Researcher: A loop tyrosine on the target, a DUF3870 domain-containing protein from Bacillota, touches both CDR2 and CDR3 of our starting nanobody. Numbering runs sequentially along each chain.

The target is MKTLIVAGHARLPGGMAAKSLYETITITAEVDRKYGVIIEASCTLATEHARTYFSSLLKGYSLQDGLEEPLEEIRTRYLGKAGNALESALKDLYKQYQQVNS

The starting nanobody is QVQLVESGGGLVQAGDSLRLSCAASGRLSRIHLYGWFRQAPGKERERVASIITITGSTDYADSVKGRFTISRDNAKRTLYLQMNTLKPEDTAVYYCAAGPLYEFDYWGQGTQVTVSS

Predicted starting complex, target first:
């Protein structure tokens, strides 16, 4: 099995206006090169438990089937402040996947 | 959980055709690999045909190439095995199987196919 790493990024809501800096959330996914099935995923959430749980939400979905079901997993099973950022990062990851494989 | 239920087995004569069906239910969103296996008395279970539903890619055992066709309903709930030009050597219990991508995690109960000369 040959795999790729694909990444996506999004800004987290910032609280420090003086910094003008936005923290980013990154999602990485190891995907099967031929079928786009997510073998493993990770993200820059602060705790290992959250990262491991996040991986379990995405494993097994194919990026070639689109994002409808993966996004629904995030919406319904991750109820933290980073939820919208995770969705946006996953959409960014999908755009990168499409560009590489198109 | 994924459940698989085969149907369509029976007794036929050599040269006949038969179509097996496998109804799949449960959480199918992460299931991309489907297949048919068979086991004759005293023999090891062998893969007959498989399909990757993402691309429609199929694979067949050499003994059935050109005679058997695996397919899946567009609704993604029913797997078929069309068996043409049946031979007595095709006599076996046929099993439907499914899994994520590279392994079959779920199995049906099996359906008997008997081909008489």

Modeller: That tyrosine is Y35. Every structure and outcome here is computed, with no experimental check.

Researcher: In the binder's CDR1, R27 lies near the target's like-charged R77, while R30 hydrogen-bonds to the backbone of S56, L57 and K59, touches G60 and Y61, and pairs with E73. Would you expect R27->K/R30->T to loosen the hold?

Modeller: No, the predicted hold tightens, making this the best design so far. The binder shifts: K27 takes over the E73 salt bridge and touches Y61, while T30 stays against G60 and Y61. Relief of the repulsion from R77 may contribute.

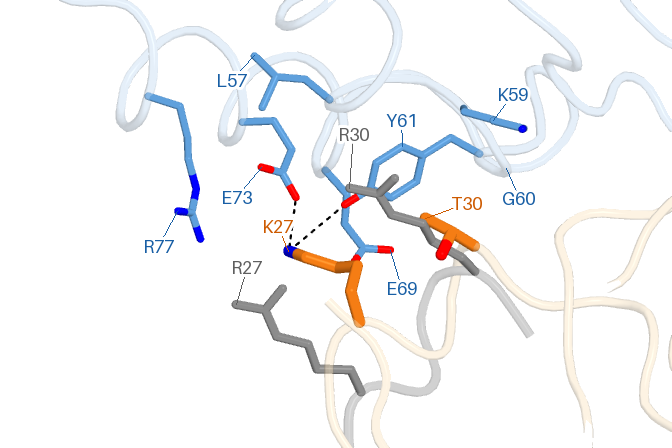
R27->K/R30->T near target Y61, E73 and R77, with old side chains gray, new ones orange and target residues blue. In every panel, a dashed line is a polar contact in that particular model; the text goes by what most predictions agree on, which may be fewer bonds.

Researcher: The binder's I54 and T55 in CDR2 touch Y35, and L101 in CDR3 contacts D32, Y35, V37 and I39. Does I54->L/T55->G/L101->I reduce affinity?

Modeller: Yes, predicted affinity decreases, so we keep the previous design. L54 adds target S62, but G55 lets go of Y35 and I101 retains only Y35 and V37. The binder's D105 also loses its salt bridge to K59. Thinner CDR3 contact may be the cost.

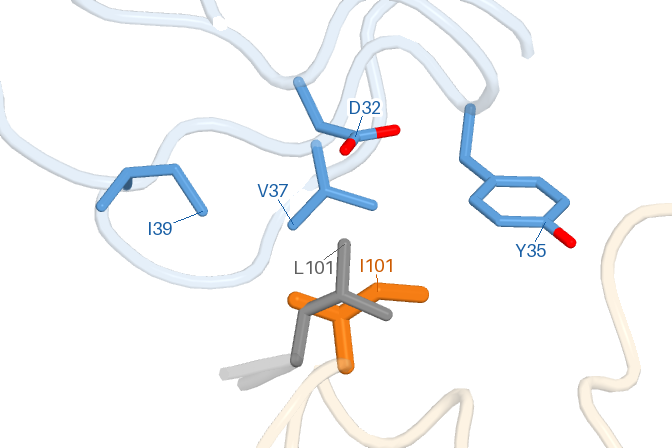
L101->I beside target D32, Y35, V37 and I39.

Researcher: Our K27 touches Y61 and pairs with E73, and I54 rests on Y35. Does K27->N/I54->M hurt or help?

Modeller: It hurts predicted binding badly, leaving no reliable placement. Asparagine cannot form the salt bridge, though the methionine may share the blame.

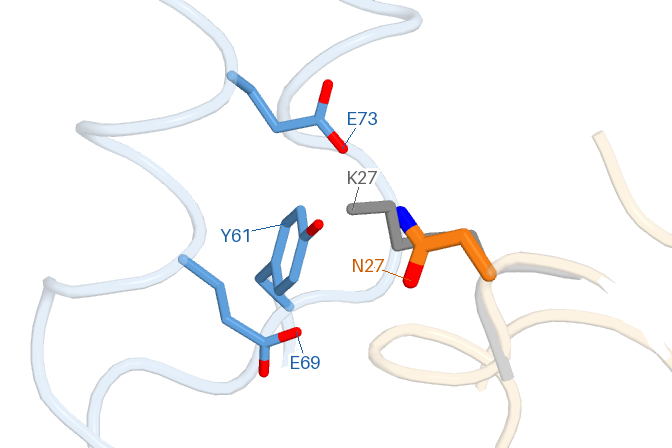
K27->N overlaid on the earlier pose, near target Y61, E69 and E73.

Researcher: In CDR3, Y102 touches the target's K2, T3 and I39 and hydrogen-bonds to D32, while D105 pairs with K59. Would Y102->N/D105->S loosen the hold?

Modeller: Yes, the modelled hold loosens greatly, and the docking becomes uncertain. Losing an aromatic ring and a charge together probably leaves CDR3 poorly anchored.

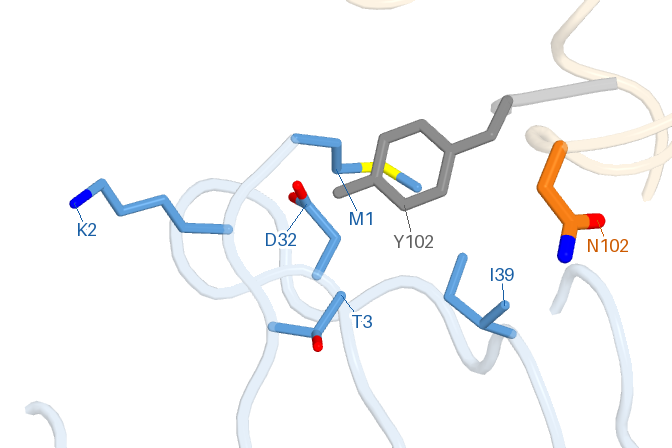
Y102->N near target K2, T3, D32 and I39.

Researcher: Neither I52 nor S57 in CDR2 has a steady target contact. Does I52->Q/S57->E reduce affinity?

Modeller: No, predicted affinity increases, and both mutations carry forward. Q52 only grazes Y35 and E57 makes no lasting contact, so the contacts don't explain the gain.

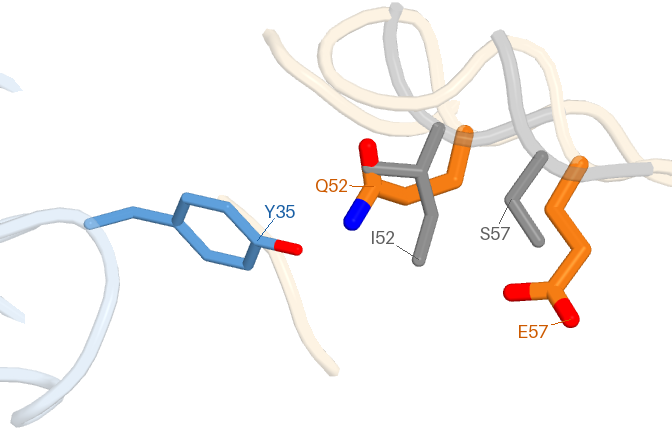
I52->Q/S57->E near target Y35.

Researcher: Our H32 touches V37 and hydrogen-bonds to the G60 backbone, while L101 and Y102 cover the target's D32 and I39. Say whether H32->Y/L101->K/Y102->N hurts or helps.

Modeller: It hurts severely in the prediction, and no convincing complex forms. Lysine plausibly suits the nonpolar V37 and I39 poorly, but the other mutations also alter contacting side chains.

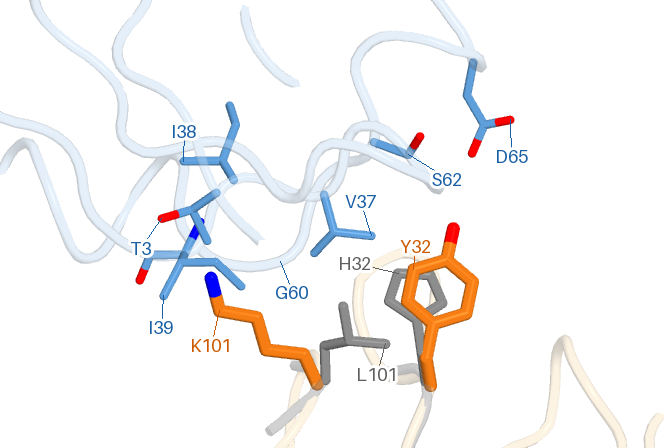
H32->Y/L101->K overlaid on the earlier pose, near target V37, I39 and G60.

Researcher: Our T55 touches Y35, and Y102 hydrogen-bonds to D32. Would you expect T55->I/Y102->F to loosen the hold?

Modeller: Yes, it is predicted to loosen sharply, with no dependable binding position. Phenylalanine lacks the hydroxyl that probably bonds to D32, although I55 could also interfere.

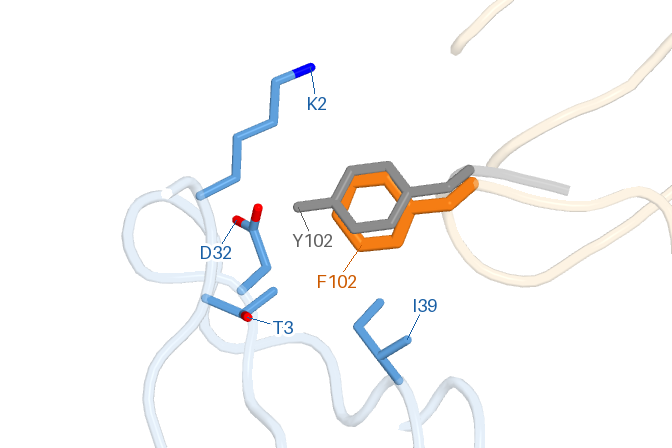
Y102->F overlaid on the earlier pose, near target T3, D32 and I39.

Researcher: Our K27 and D105 pair with the target's E73 and K59, respectively. Does K27->N/D105->E reduce affinity?

Modeller: Yes, computed affinity falls steeply and the placement is unreliable. Glutamate preserves the charge, so suspicion falls again on N27, but a longer acid might also fit poorly.

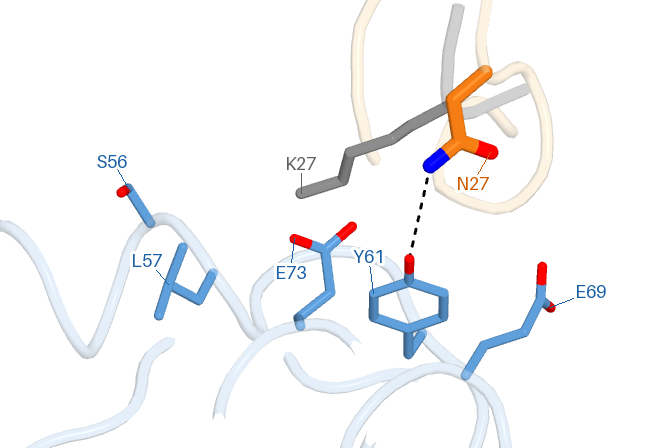
K27->N near target Y61, E69 and E73.

Researcher: With Q52 and E57 present, I54 and T55 still touch Y35, and L101 spans D32, Y35, V37 and I39. Does I54->L/T55->G/L101->I hurt or help here?

Modeller: It helps predicted binding, giving the best design so far. L54 lies against Y35, G55 brushes it, and I101 touches D32 and V37. These same mutations lost ground earlier, so their effect seems to depend on the surrounding CDR2. This time the D105 salt bridge survives, which may matter.

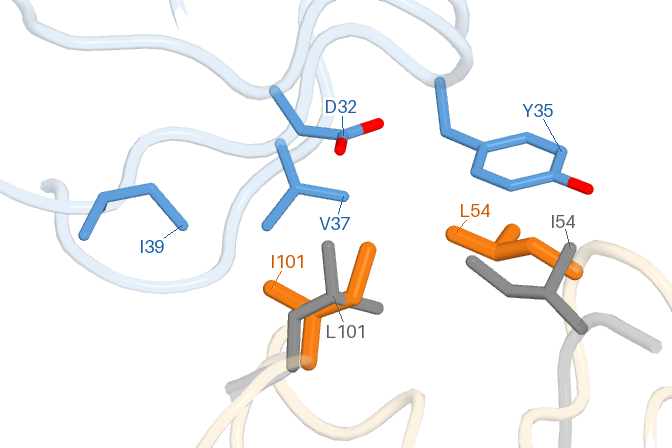
I54->L/L101->I near target D32, Y35, V37 and I39.

Researcher: Now our G55 skims Y35, and Y102 touches T3 and I39 while bonding to D32. Would G55->A/Y102->F loosen the hold?

Modeller: Yes, the expected hold is much looser. A55 has no steady contact, and F102 touches M1 and I39 but loses D32. Both phenylalanine variants suggest that the hydroxyl matters, though neither isolates it.

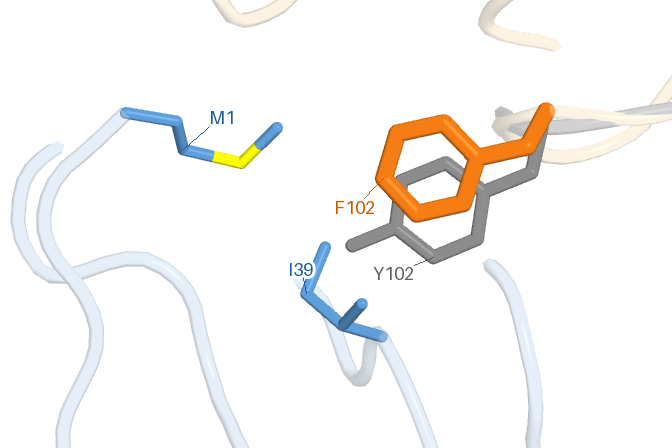
Y102->F near target M1 and I39, with the old binder overlaid on the new pose.

Researcher: Our L54 touches Y35, and I101 touches D32 and V37. Does L54->P/I101->L reduce affinity?

Modeller: Yes, predicted affinity drops greatly. Yet P54 still meets Y35, L101 adds Y35, and the binder's E103 pairs with K59, so the contacts offer no explanation. Leucine served at 101 before, which hints that proline strains CDR2.

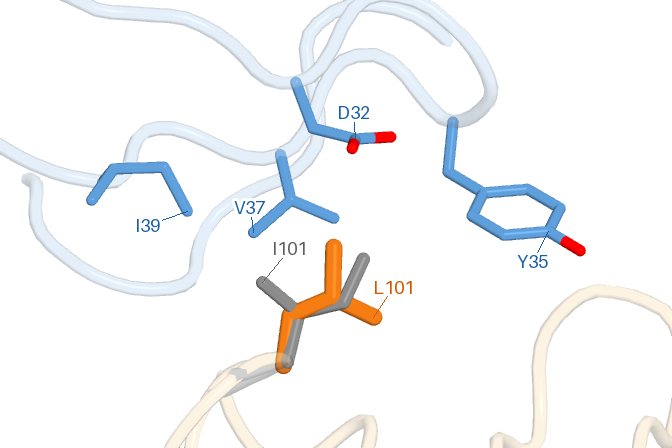
I101->L beside target D32, Y35, V37 and I39.

Researcher: Our K27 pairs with E73, I101 touches D32 and V37, and D105 pairs with K59. Say whether K27->Y/I101->D/D105->N hurts or helps.

Modeller: It hurts predicted binding heavily, leaving the docking unresolved. Both salt bridges lose their binder charge, and D101 would put an acid beside the target's D32. Any of these could be responsible.

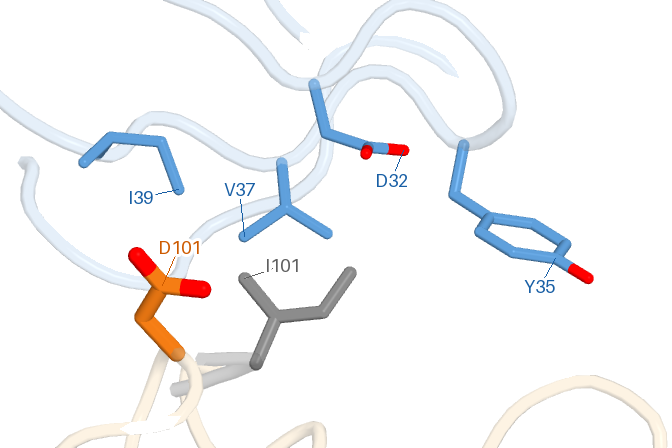
I101->D overlaid on the earlier pose, near target D32, Y35 and V37.

Researcher: Our S29 hydrogen-bonds to E69, G55 grazes Y35, and D105 pairs with K59. Would you expect S29->H/G55->W/D105->F to loosen the hold?

Modeller: Yes, the modelled hold weakens greatly. H29 keeps the E69 bond, but F105 has no steady partner. W55 reaches M1 and I39, while I101 loses its contacts and Y102 its D32 bond, so tryptophan may be displacing CDR3.

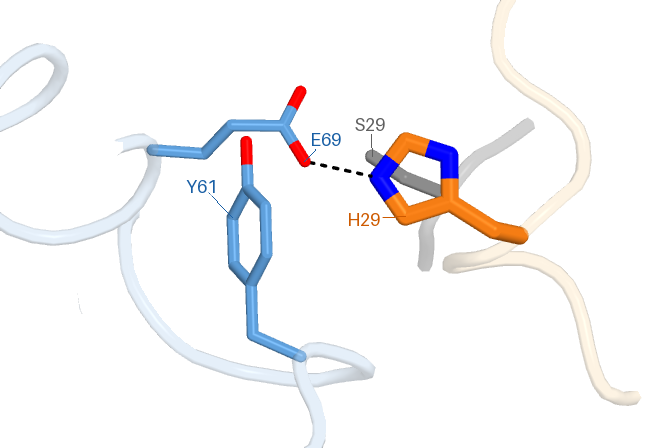
S29->H near target Y61 and E69.

Researcher: In CDR3, P100 lies against K59 and G60, and Y102 against T3, D32 and I39. Does P100->S/Y102->Q reduce affinity?

Modeller: Yes, computed affinity is far lower, with no trustworthy arrangement. Serine probably makes the loop more flexible, and glutamine cannot reproduce tyrosine's flat contact surface.

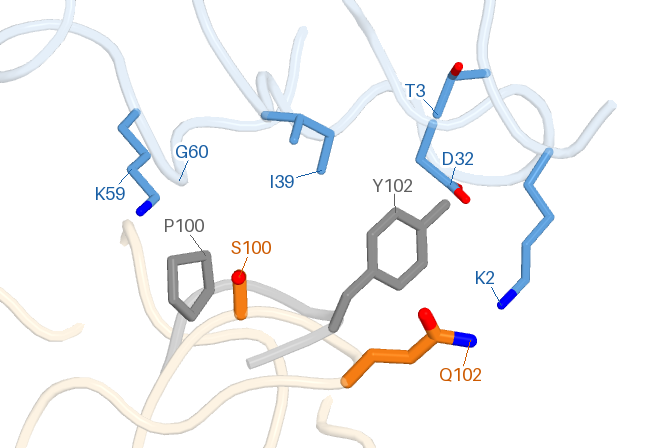
P100->S/Y102->Q overlaid on the earlier pose, near target D32, I39, K59 and G60.

Researcher: Our S29 bonds to E69, and D105 to K59. Does S29->V/D105->W hurt or help?

Modeller: It hurts predicted binding greatly. The binder shifts, V29 replaces T30 against G60 and Y61, W105 meets I39, and K27 loses its E73 salt bridge. Nonpolar contacts apparently fail to make up for the polar pairings.

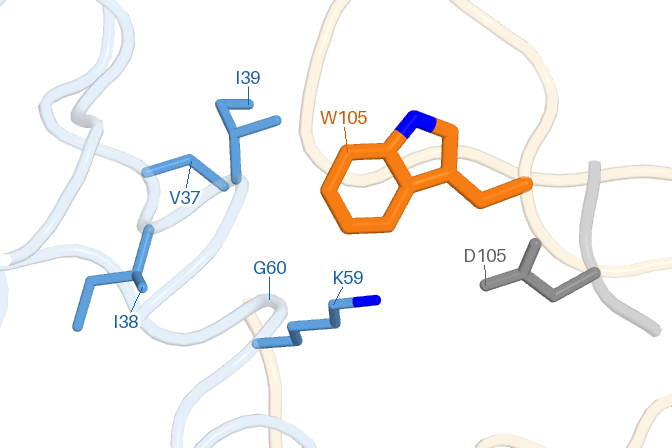
D105->W near target I39, K59 and G60.

Researcher: Our T30 touches G60 and Y61, Q52 skims Y35, and Y102 bonds to D32. Would T30->Q/Q52->T/Y102->Q loosen the hold?

Modeller: Yes, the predicted hold is far weaker and the placement doubtful. Losing Y102 is the likeliest cause, given the earlier variants, so this says little about the other positions.

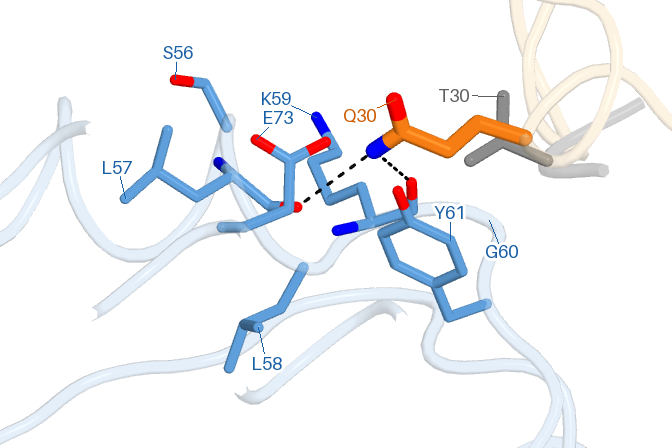
T30->Q near target K59, G60, Y61 and E73.

Researcher: Our L54 touches Y35, E57 has no steady partner, and I101 touches D32 and V37. Does L54->D/E57->Y/I101->R reduce affinity?

Modeller: Yes, expected affinity falls sharply, and no credible complex emerges. Arginine could in principle pair with D32, but charges at 54 and 101 probably suit Y35 and V37 poorly.

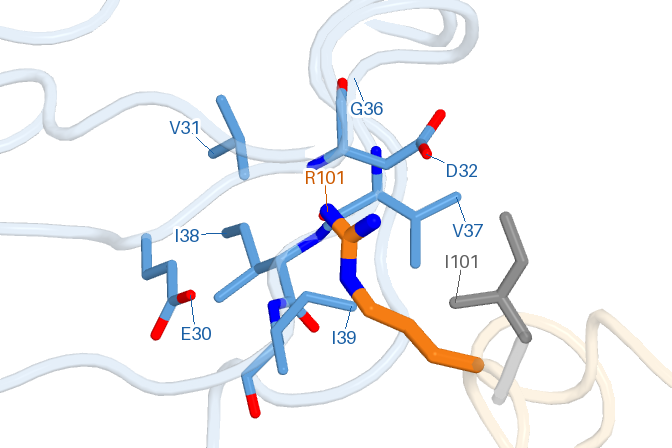
I101->R overlaid on the earlier pose, near target D32, V37 and I39.

Researcher: Our H32 contacts V37 and the G60 backbone, and Y102 contacts T3, D32 and I39. Say whether H32->Y/Y102->G hurts or helps.

Modeller: It hurts severely in the prediction, with no settled binding position. Glycine removes the entire side chain at 102, and Y32 may crowd the target's G60.

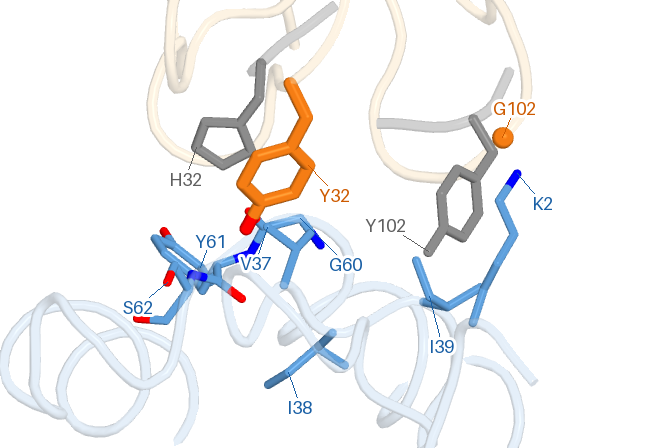
H32->Y/Y102->G overlaid on the earlier pose, near target V37, I39 and G60.

Researcher: Which design is best overall?

Modeller: The one carrying R27->K/R30->T/I52->Q/I54->L/T55->G/S57->E/L101->I. It is predicted to bind far better than the start, with a confidently modelled interface.

Its sequence is QVQLVESGGGLVQAGDSLRLSCAASGKLSTIHLYGWFRQAPGKERERVASIQTLGGETDYADSVKGRFTISRDNAKRTLYLQMNTLKPEDTAVYYCAAGPIYEFDYWGQGTQVTVSS

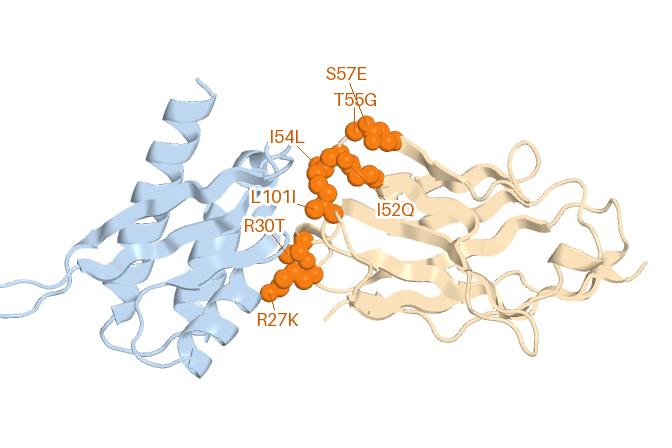
The final complex, with the target pale blue, the binder pale orange and side chains that differ from the start as orange spheres.

Researcher: What does this target want from a binder?

Modeller: The predictions favor tyrosine at binder position 102, lying against the target's T3 and I39 and hydrogen-bonding to D32. Every variant replacing it fares far worse, though always alongside other mutations. They favor aliphatic side chains at 101 and 54, against V37 and Y35, and opposite charges at the edges: K27 for E73 and D105 for K59. The binder's compact T30, H32 and P100 fit along the target's loop from K59 to Y61, and S29 hydrogen-bonds to E69. Q52 and E57 help as a pair, for unclear reasons.

They disfavor variants that neutralize either salt bridge, put a charge at 101, place proline or aspartate at 54, or add aromatic bulk at 32 or 55. These lessons all come from combined mutations, and a combination that loses in one background can win in another.